Substitutions in an antibody Fv against human T cell receptor beta variable 16

The site on human T cell receptor beta variable 16 poses a mixed chemical problem. Aromatic side chains lie exposed on its strands, beside a loop that combines aliphatic, amide and charged groups. A binder has to cover the nonpolar surface without leaving polar atoms buried and unpaired.

Target sequence: EEVAQTPKHLVRGEGQKAKLYCAPIKGHSYVFWYQQVLKNEFKFLISFQNENVFDETGMPKERFSAKCLPNSPCSLEIQATKLEDSAVYFCASSQ

Starting Fv: VH: QVQLQQSGAELAKPGASVNLSCKASGYNIEIYALHWVKQRPGQGLEWIGYILAILGVISYNQQFKDKATLTADKSSSTAYMQLSRLTYEDSSVYYCARVTTVRGSNVSFMGVWGTGTTVTVSS VL: DVLMTQIPLSLPVSLGDQASISCRSSQNLLHSFGNNYLEWYLQKPGQSPKLLIYKGSNRASGVPDRFSGSGSGTDFTLKISRVEAEDLGVYYCFQALHEPYTFGSGTKLEIK

Structures and outcomes alike are computed, not measured, with each effect resting on how a predicted interface scores. Numbering runs sequentially along each chain and follows no antibody scheme. Each step is compared with the parent sequence, the best design up to that point.

The first step is heavy-chain Ser108Arg + light-chain Leu97Pro. Ser108, in CDR-H3, grazes target Glu41, while Leu97, in CDR-L3, lies against target Leu38. Predicted affinity is far lower, and the pair is dropped. The complex cannot be modelled reliably. Arginine may crowd the interface or proline may distort its loop, but the two effects cannot be separated.

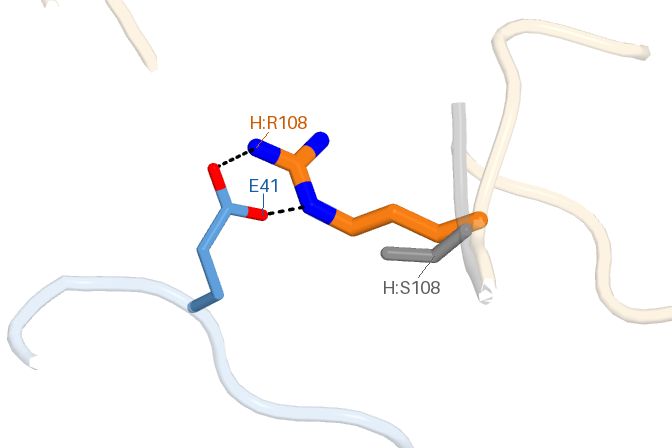
Heavy-chain Ser108Arg near target Glu41, with the old side chain in gray, the new one in orange and target residues in blue. In every panel, a dashed line is a polar contact in that particular model; the text goes by what most predictions agree on, which may be fewer bonds.

Light-chain Phe33Asp replaces a CDR-L1 ring that covers target Val37, Leu83 and Ser86. The variant scores far below the parent sequence and is discarded. No dependable binding mode emerges, probably because a small carboxylate is a poor cover for this largely nonpolar patch and is costly to remove from water.

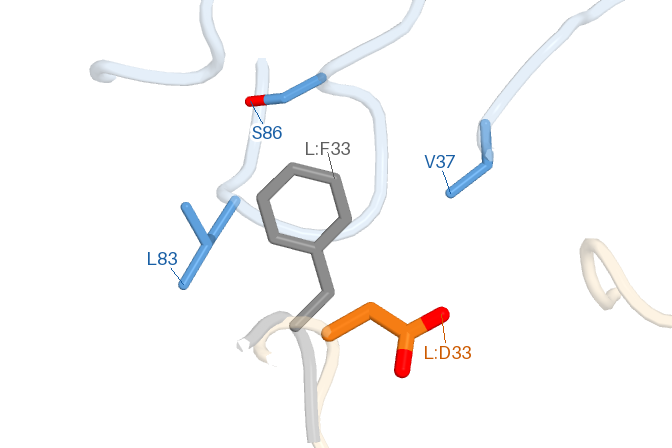
Light-chain Phe33Asp with target Val37, Leu83 and Ser86.

Heavy-chain Ser108Gln changes the serine at the edge of target Glu41, this time alone. It is predicted to stabilize the complex and joins the parent sequence. Gln108 rests against target Glu41 and Lys43 and hydrogen-bonds to the backbone of Phe42. Its longer, neutral side chain seems to span a gap that serine leaves open, outweighing a lost hydrogen bond between heavy-chain Tyr50 and target Asn40.

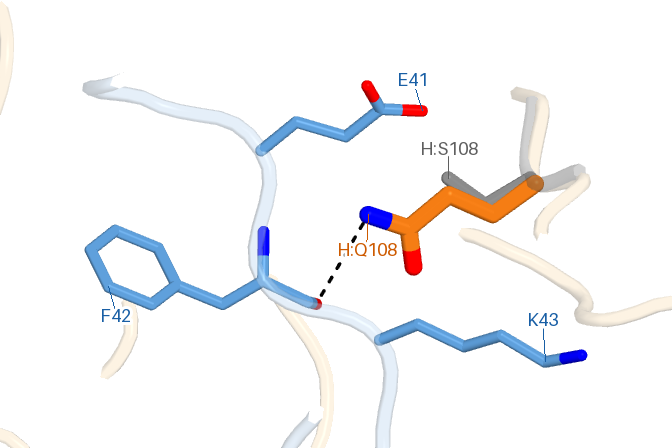
Heavy-chain Ser108Gln with target Glu41, Phe42 and Lys43.

Heavy-chain Leu55Pro alters a CDR-H2 residue that contacts target Tyr34, Phe42 and Phe90. Predicted affinity is much lower, so leucine stays. The model finds no convincing placement for the Fv. Proline lacks leucine's reach and restricts the backbone, and either property could spoil the fit to these aromatics.

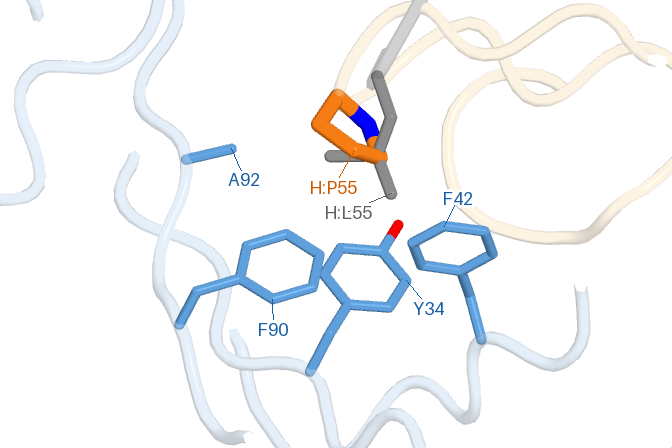
Heavy-chain Leu55Pro with target Tyr34, Phe42, Phe90 and Ala92.

In the same loop, heavy-chain Leu52Val shortens a side chain that sits on target Phe42. The variant scores level with the parent sequence and is not adopted. Val52 still meets Phe42, suggesting that a smaller branched side chain can supply this contact.

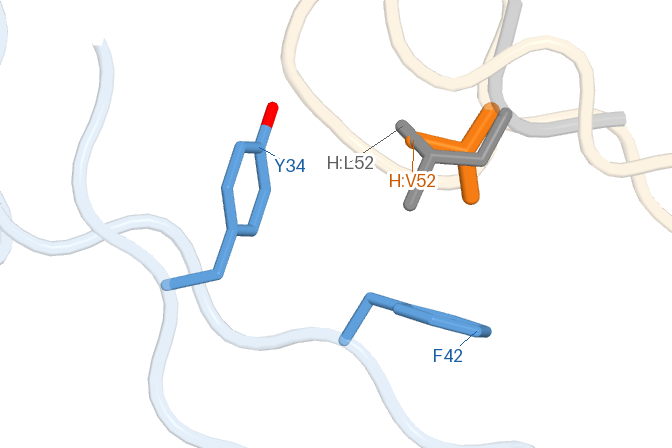
Heavy-chain Leu52Val with target Tyr34 and Phe42.

Light-chain Leu97Phe changes the residue lying against target Leu38. Predicted affinity is higher, and the substitution is carried forward. Phe97 has the same partner. The broader ring may cover Leu38 more fully, although the contacts alone do not explain the gain.

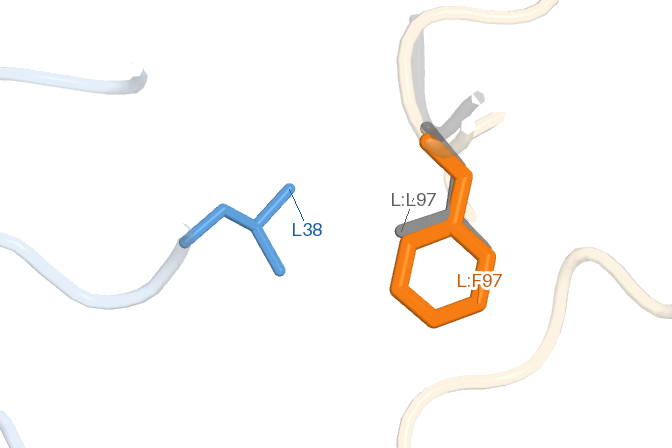
Light-chain Leu97Phe with target Leu38.

Light-chain Ala60Tyr enlarges a CDR-L2 residue that has no consistent contact with the target. Predicted affinity is essentially unchanged, and alanine is retained. Tyrosine makes no lasting contact either, so the position appears too remote for added bulk to matter.

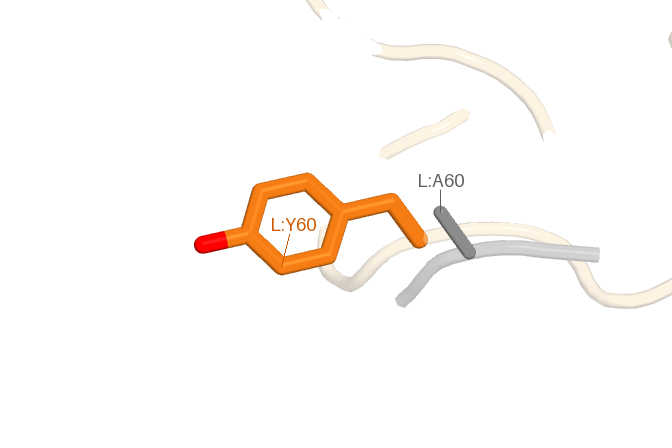
Light-chain Ala60Tyr, with no target residue close enough to be drawn.

The next step is heavy-chain Arg103Asn + Gln108Val, both in CDR-H3. Arg103 lies along target Thr57, Met59 and Lys61 and hydrogen-bonds to the Met59 backbone. Gln108 touches target Lys43 and bonds to the Phe42 backbone. Together the substitutions are predicted to destabilize the complex, and neither is kept.

Both new residues fall out of steady contact. The loop appears to resettle: heavy-chain Gly104 takes over from Ser105 in hydrogen-bonding to target Lys43, and heavy-chain Val107 meets target Glu41 and Lys43. Elsewhere, heavy-chain Asn106 leaves target Val37 and heavy-chain Tyr50 loses its bond to the target Asn40 backbone. Shortening these polar side chains probably costs more than the rearrangement recovers, though the share of each is unknown.

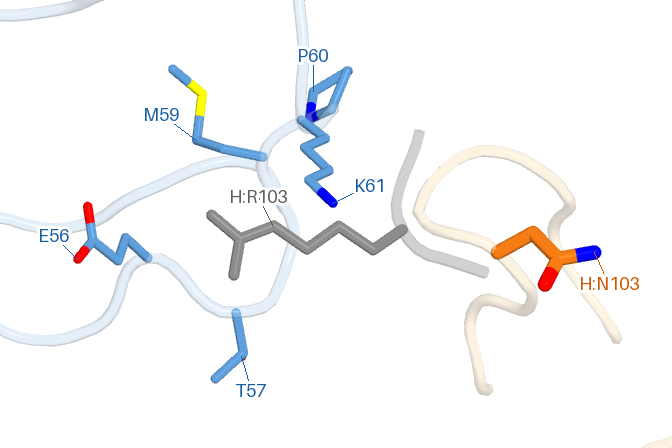
Heavy-chain Arg103Asn with target Thr57, Met59, Pro60 and Lys61.

Heavy-chain Thr101Val + light-chain Ala96Lys alters the third CDR of each chain. Thr101 contacts target Lys43, and Ala96 only brushes target Leu38. The pair scores above the parent sequence and is incorporated.

Val101 keeps the Lys43 contact and adds target Thr57 and Gly58, while Lys96 forms a salt bridge with target Glu41. Light-chain Tyr101 gains a hydrogen bond to target Asn40, and heavy-chain Tyr32 loses one to target Thr57. Exchanging a hydroxyl for a methyl may improve packing, and lysine complements the acidic glutamate, but neither substitution is tested alone.

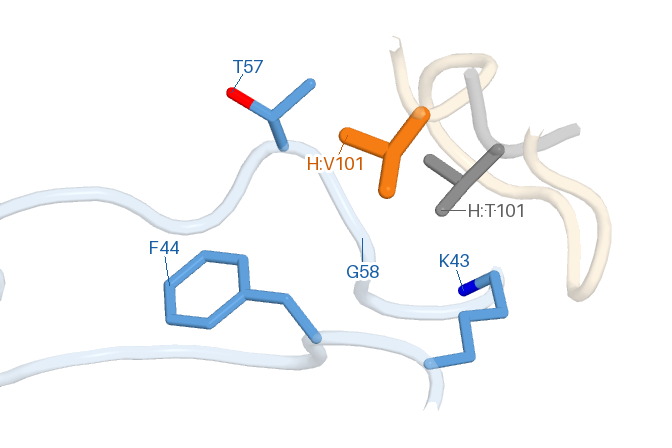
Heavy-chain Thr101Val with target Lys43, Phe44, Thr57 and Gly58.

Heavy-chain Asn106Glu adds a charge to a residue that now only skims target Gln35, Lys43 and Glu84. Predicted affinity holds about steady, and the parent sequence stands. Glu106 leans on target Val37 without forming a salt bridge. Any attraction to Lys43 may be offset by the nearby Glu84.

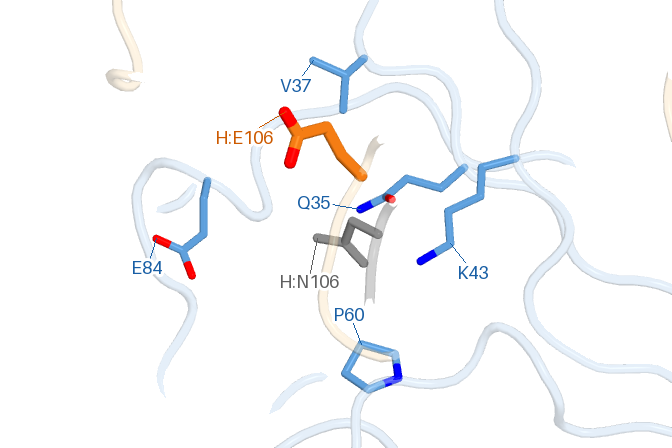
Heavy-chain Asn106Glu with target Gln35, Val37, Lys43, Pro60 and Glu84.

Heavy-chain Val57Lys + light-chain His31Tyr replaces a valine on target Phe42 and a histidine on target Val37. This combination is predicted to destabilize the complex severely and is rejected. Lys57 still touches Phe42 and hydrogen-bonds to target Asn40, but heavy-chain Tyr50 and Ser59 lose their own bonds to Asn40. Tyr31 finds no regular partner, and heavy-chain Val101 slips off target Thr57. Disturbance on both chains may be responsible.

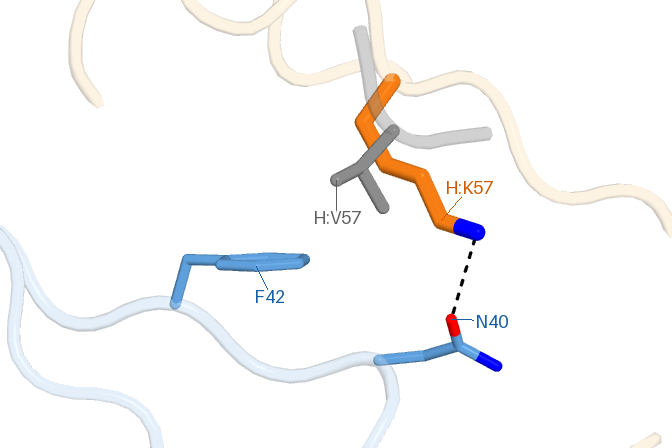
Heavy-chain Val57Lys with target Asn40 and Phe42.

Heavy-chain Leu52Ala + Leu55Phe redistributes bulk within CDR-H2. Both leucines contact target Tyr34 and Phe42, and Leu55 also lies against target Gln5 and hydrogen-bonds to it through the backbone. The design scores far below the parent sequence, which keeps both leucines.

Phe55 spreads across target Gln5, Tyr34, Phe42, Phe90 and Ala92 but lacks the backbone bond, and Ala52 hardly reaches Phe42. Heavy-chain Tyr50 and Ser59 and light-chain Tyr101 lose hydrogen bonds to target Asn40. Wider coverage at position 55 apparently does not offset these losses.

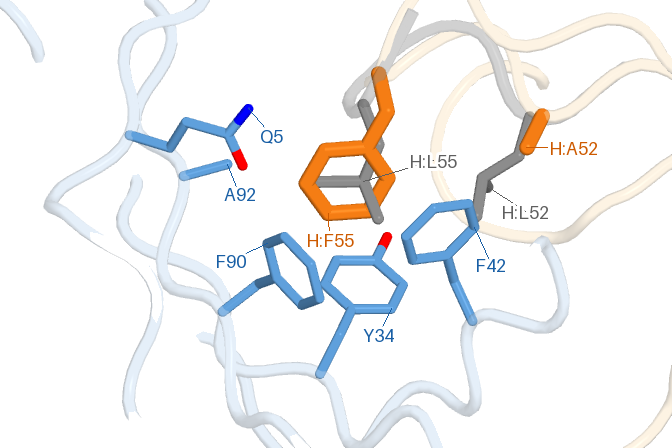
Heavy-chain Leu52Ala + Leu55Phe with target Gln5, Tyr34, Phe42, Phe90 and Ala92.

Heavy-chain Val57Lys is now made alone, again replacing the valine on target Phe42. Predicted affinity is lower, and valine remains. Lys57 contacts Phe42 and bonds to target Asn40, while heavy-chain Tyr50 and Ser59 again let go of Asn40. The lysine seems to displace existing partners instead of adding to them. The decline is milder than with light-chain His31Tyr present, implying that the tyrosine carries a cost in that combination.

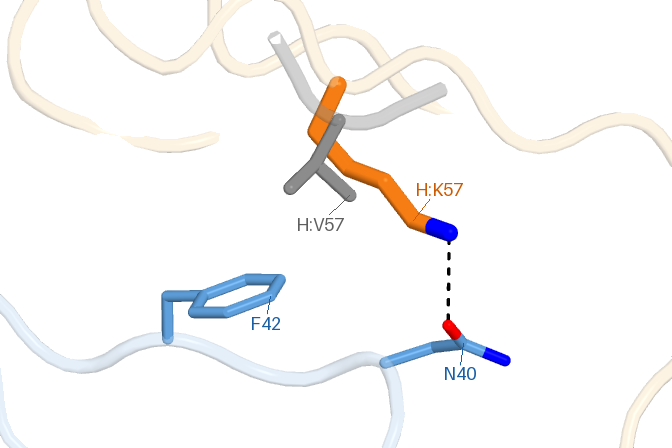
Heavy-chain Val57Lys as a single substitution, with target Asn40 and Phe42.

Heavy-chain Ala33Gln + Val57Lys pairs that replacement of the Phe42 contact with a change to a CDR-H1 alanine that has no steady target partner. The pair scores about even with the parent sequence and is not carried forward.

Gln33 hydrogen-bonds to the backbone of target Phe42, and Lys57 again takes target Asn40 from heavy-chain Tyr50 and Ser59. Heavy-chain Arg103 gains contact with target Thr57, while heavy-chain Leu52 loses target Tyr34. Since Lys57 alone is unfavorable, Gln33 appears to compensate, plausibly through its new hydrogen bond. Its effect without the lysine is untested.

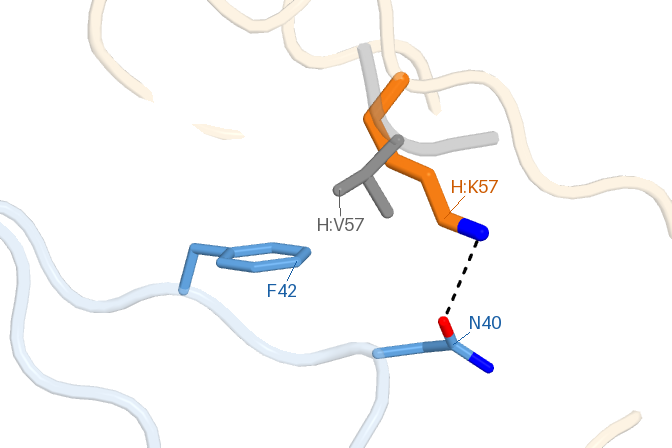
Heavy-chain Val57Lys, from the step that includes Ala33Gln, with target Asn40 and Phe42.

Heavy-chain Leu52Ala, made singly, trims the side chain against target Tyr34 and Phe42. It is predicted to destabilize the complex greatly and is set aside. Ala52 holds neither ring, and heavy-chain Tyr50 and Ser59 and light-chain Tyr101 lose bonds to target Asn40. With valine tolerated earlier, the position seems to need enough bulk to reach Phe42, perhaps also steadying the nearby polar contacts. Alanine could by itself account for the result with Leu55Phe, leaving that substitution's effect unresolved.

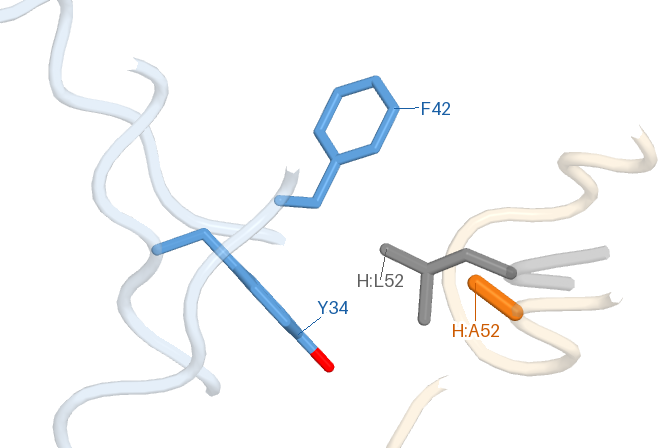
Heavy-chain Leu52Ala with target Tyr34 and Phe42.

Heavy-chain Gly56Asn adds a side chain where CDR-H2 passes lightly by target Gln5. Predicted affinity is little changed, so glycine is kept. Asn56 merely grazes target Val3, probably too loosely to contribute.

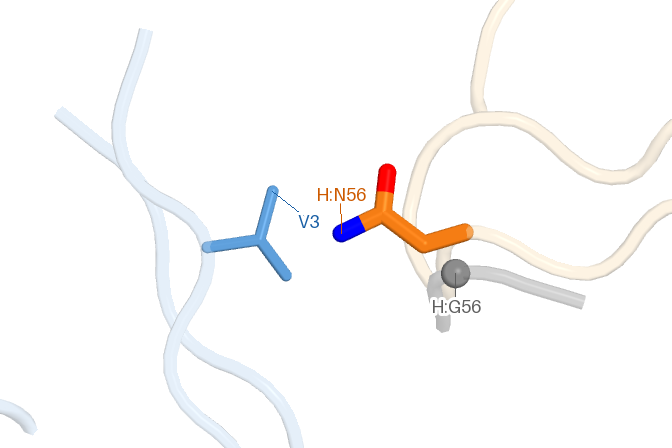
Heavy-chain Gly56Asn with target Val3.

The best design overall carries heavy-chain Thr101Val + Ser108Gln and light-chain Ala96Lys + Leu97Phe. Its predicted affinity is far higher than that of the starting Fv, and its interface is modelled with confidence.

Final Fv: VH: QVQLQQSGAELAKPGASVNLSCKASGYNIEIYALHWVKQRPGQGLEWIGYILAILGVISYNQQFKDKATLTADKSSSTAYMQLSRLTYEDSSVYYCARVTVVRGSNVQFMGVWGTGTTVTVSS VL: DVLMTQIPLSLPVSLGDQASISCRSSQNLLHSFGNNYLEWYLQKPGQSPKLLIYKGSNRASGVPDRFSGSGSGTDFTLKISRVEAEDLGVYYCFQKFHEPYTFGSGTKLEIK

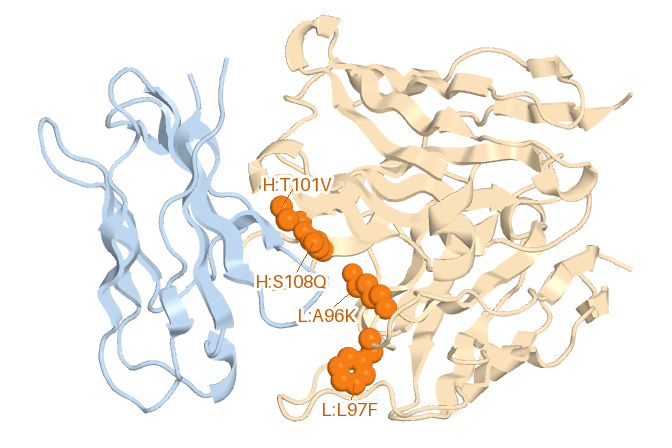
The final complex, with the target in pale blue, the binder in pale orange and side chains that differ from the start as orange spheres.

Against this target, the predictions favor nonpolar cover for the aromatic face around Phe32, Tyr34 and Phe42, supplied by heavy-chain Ile31, Leu52, Ile54, Leu55 and Val57. On the light chain, they favor phenylalanine at 33 over target Leu83 and Ser86, and at 97 over target Leu38.

The polar loop is best served in these models by neutral hydrogen bonding: heavy-chain Gln108 reaches the target Phe42 backbone, while heavy-chain Tyr50 and Ser59 and light-chain Tyr101 surround target Asn40. Light-chain Lys96 opposite target Glu41 and heavy-chain Val101 beside target Thr57 and Gly58 are favored as a pair.

The predictions argue against alanine at heavy-chain 52, proline at heavy-chain 55, aspartate at light-chain 33, and shortening heavy-chain Arg103 and Gln108 together. They also disfavor an uncompensated lysine at heavy-chain 57, whose bond to target Asn40 appears to come at the expense of those already there.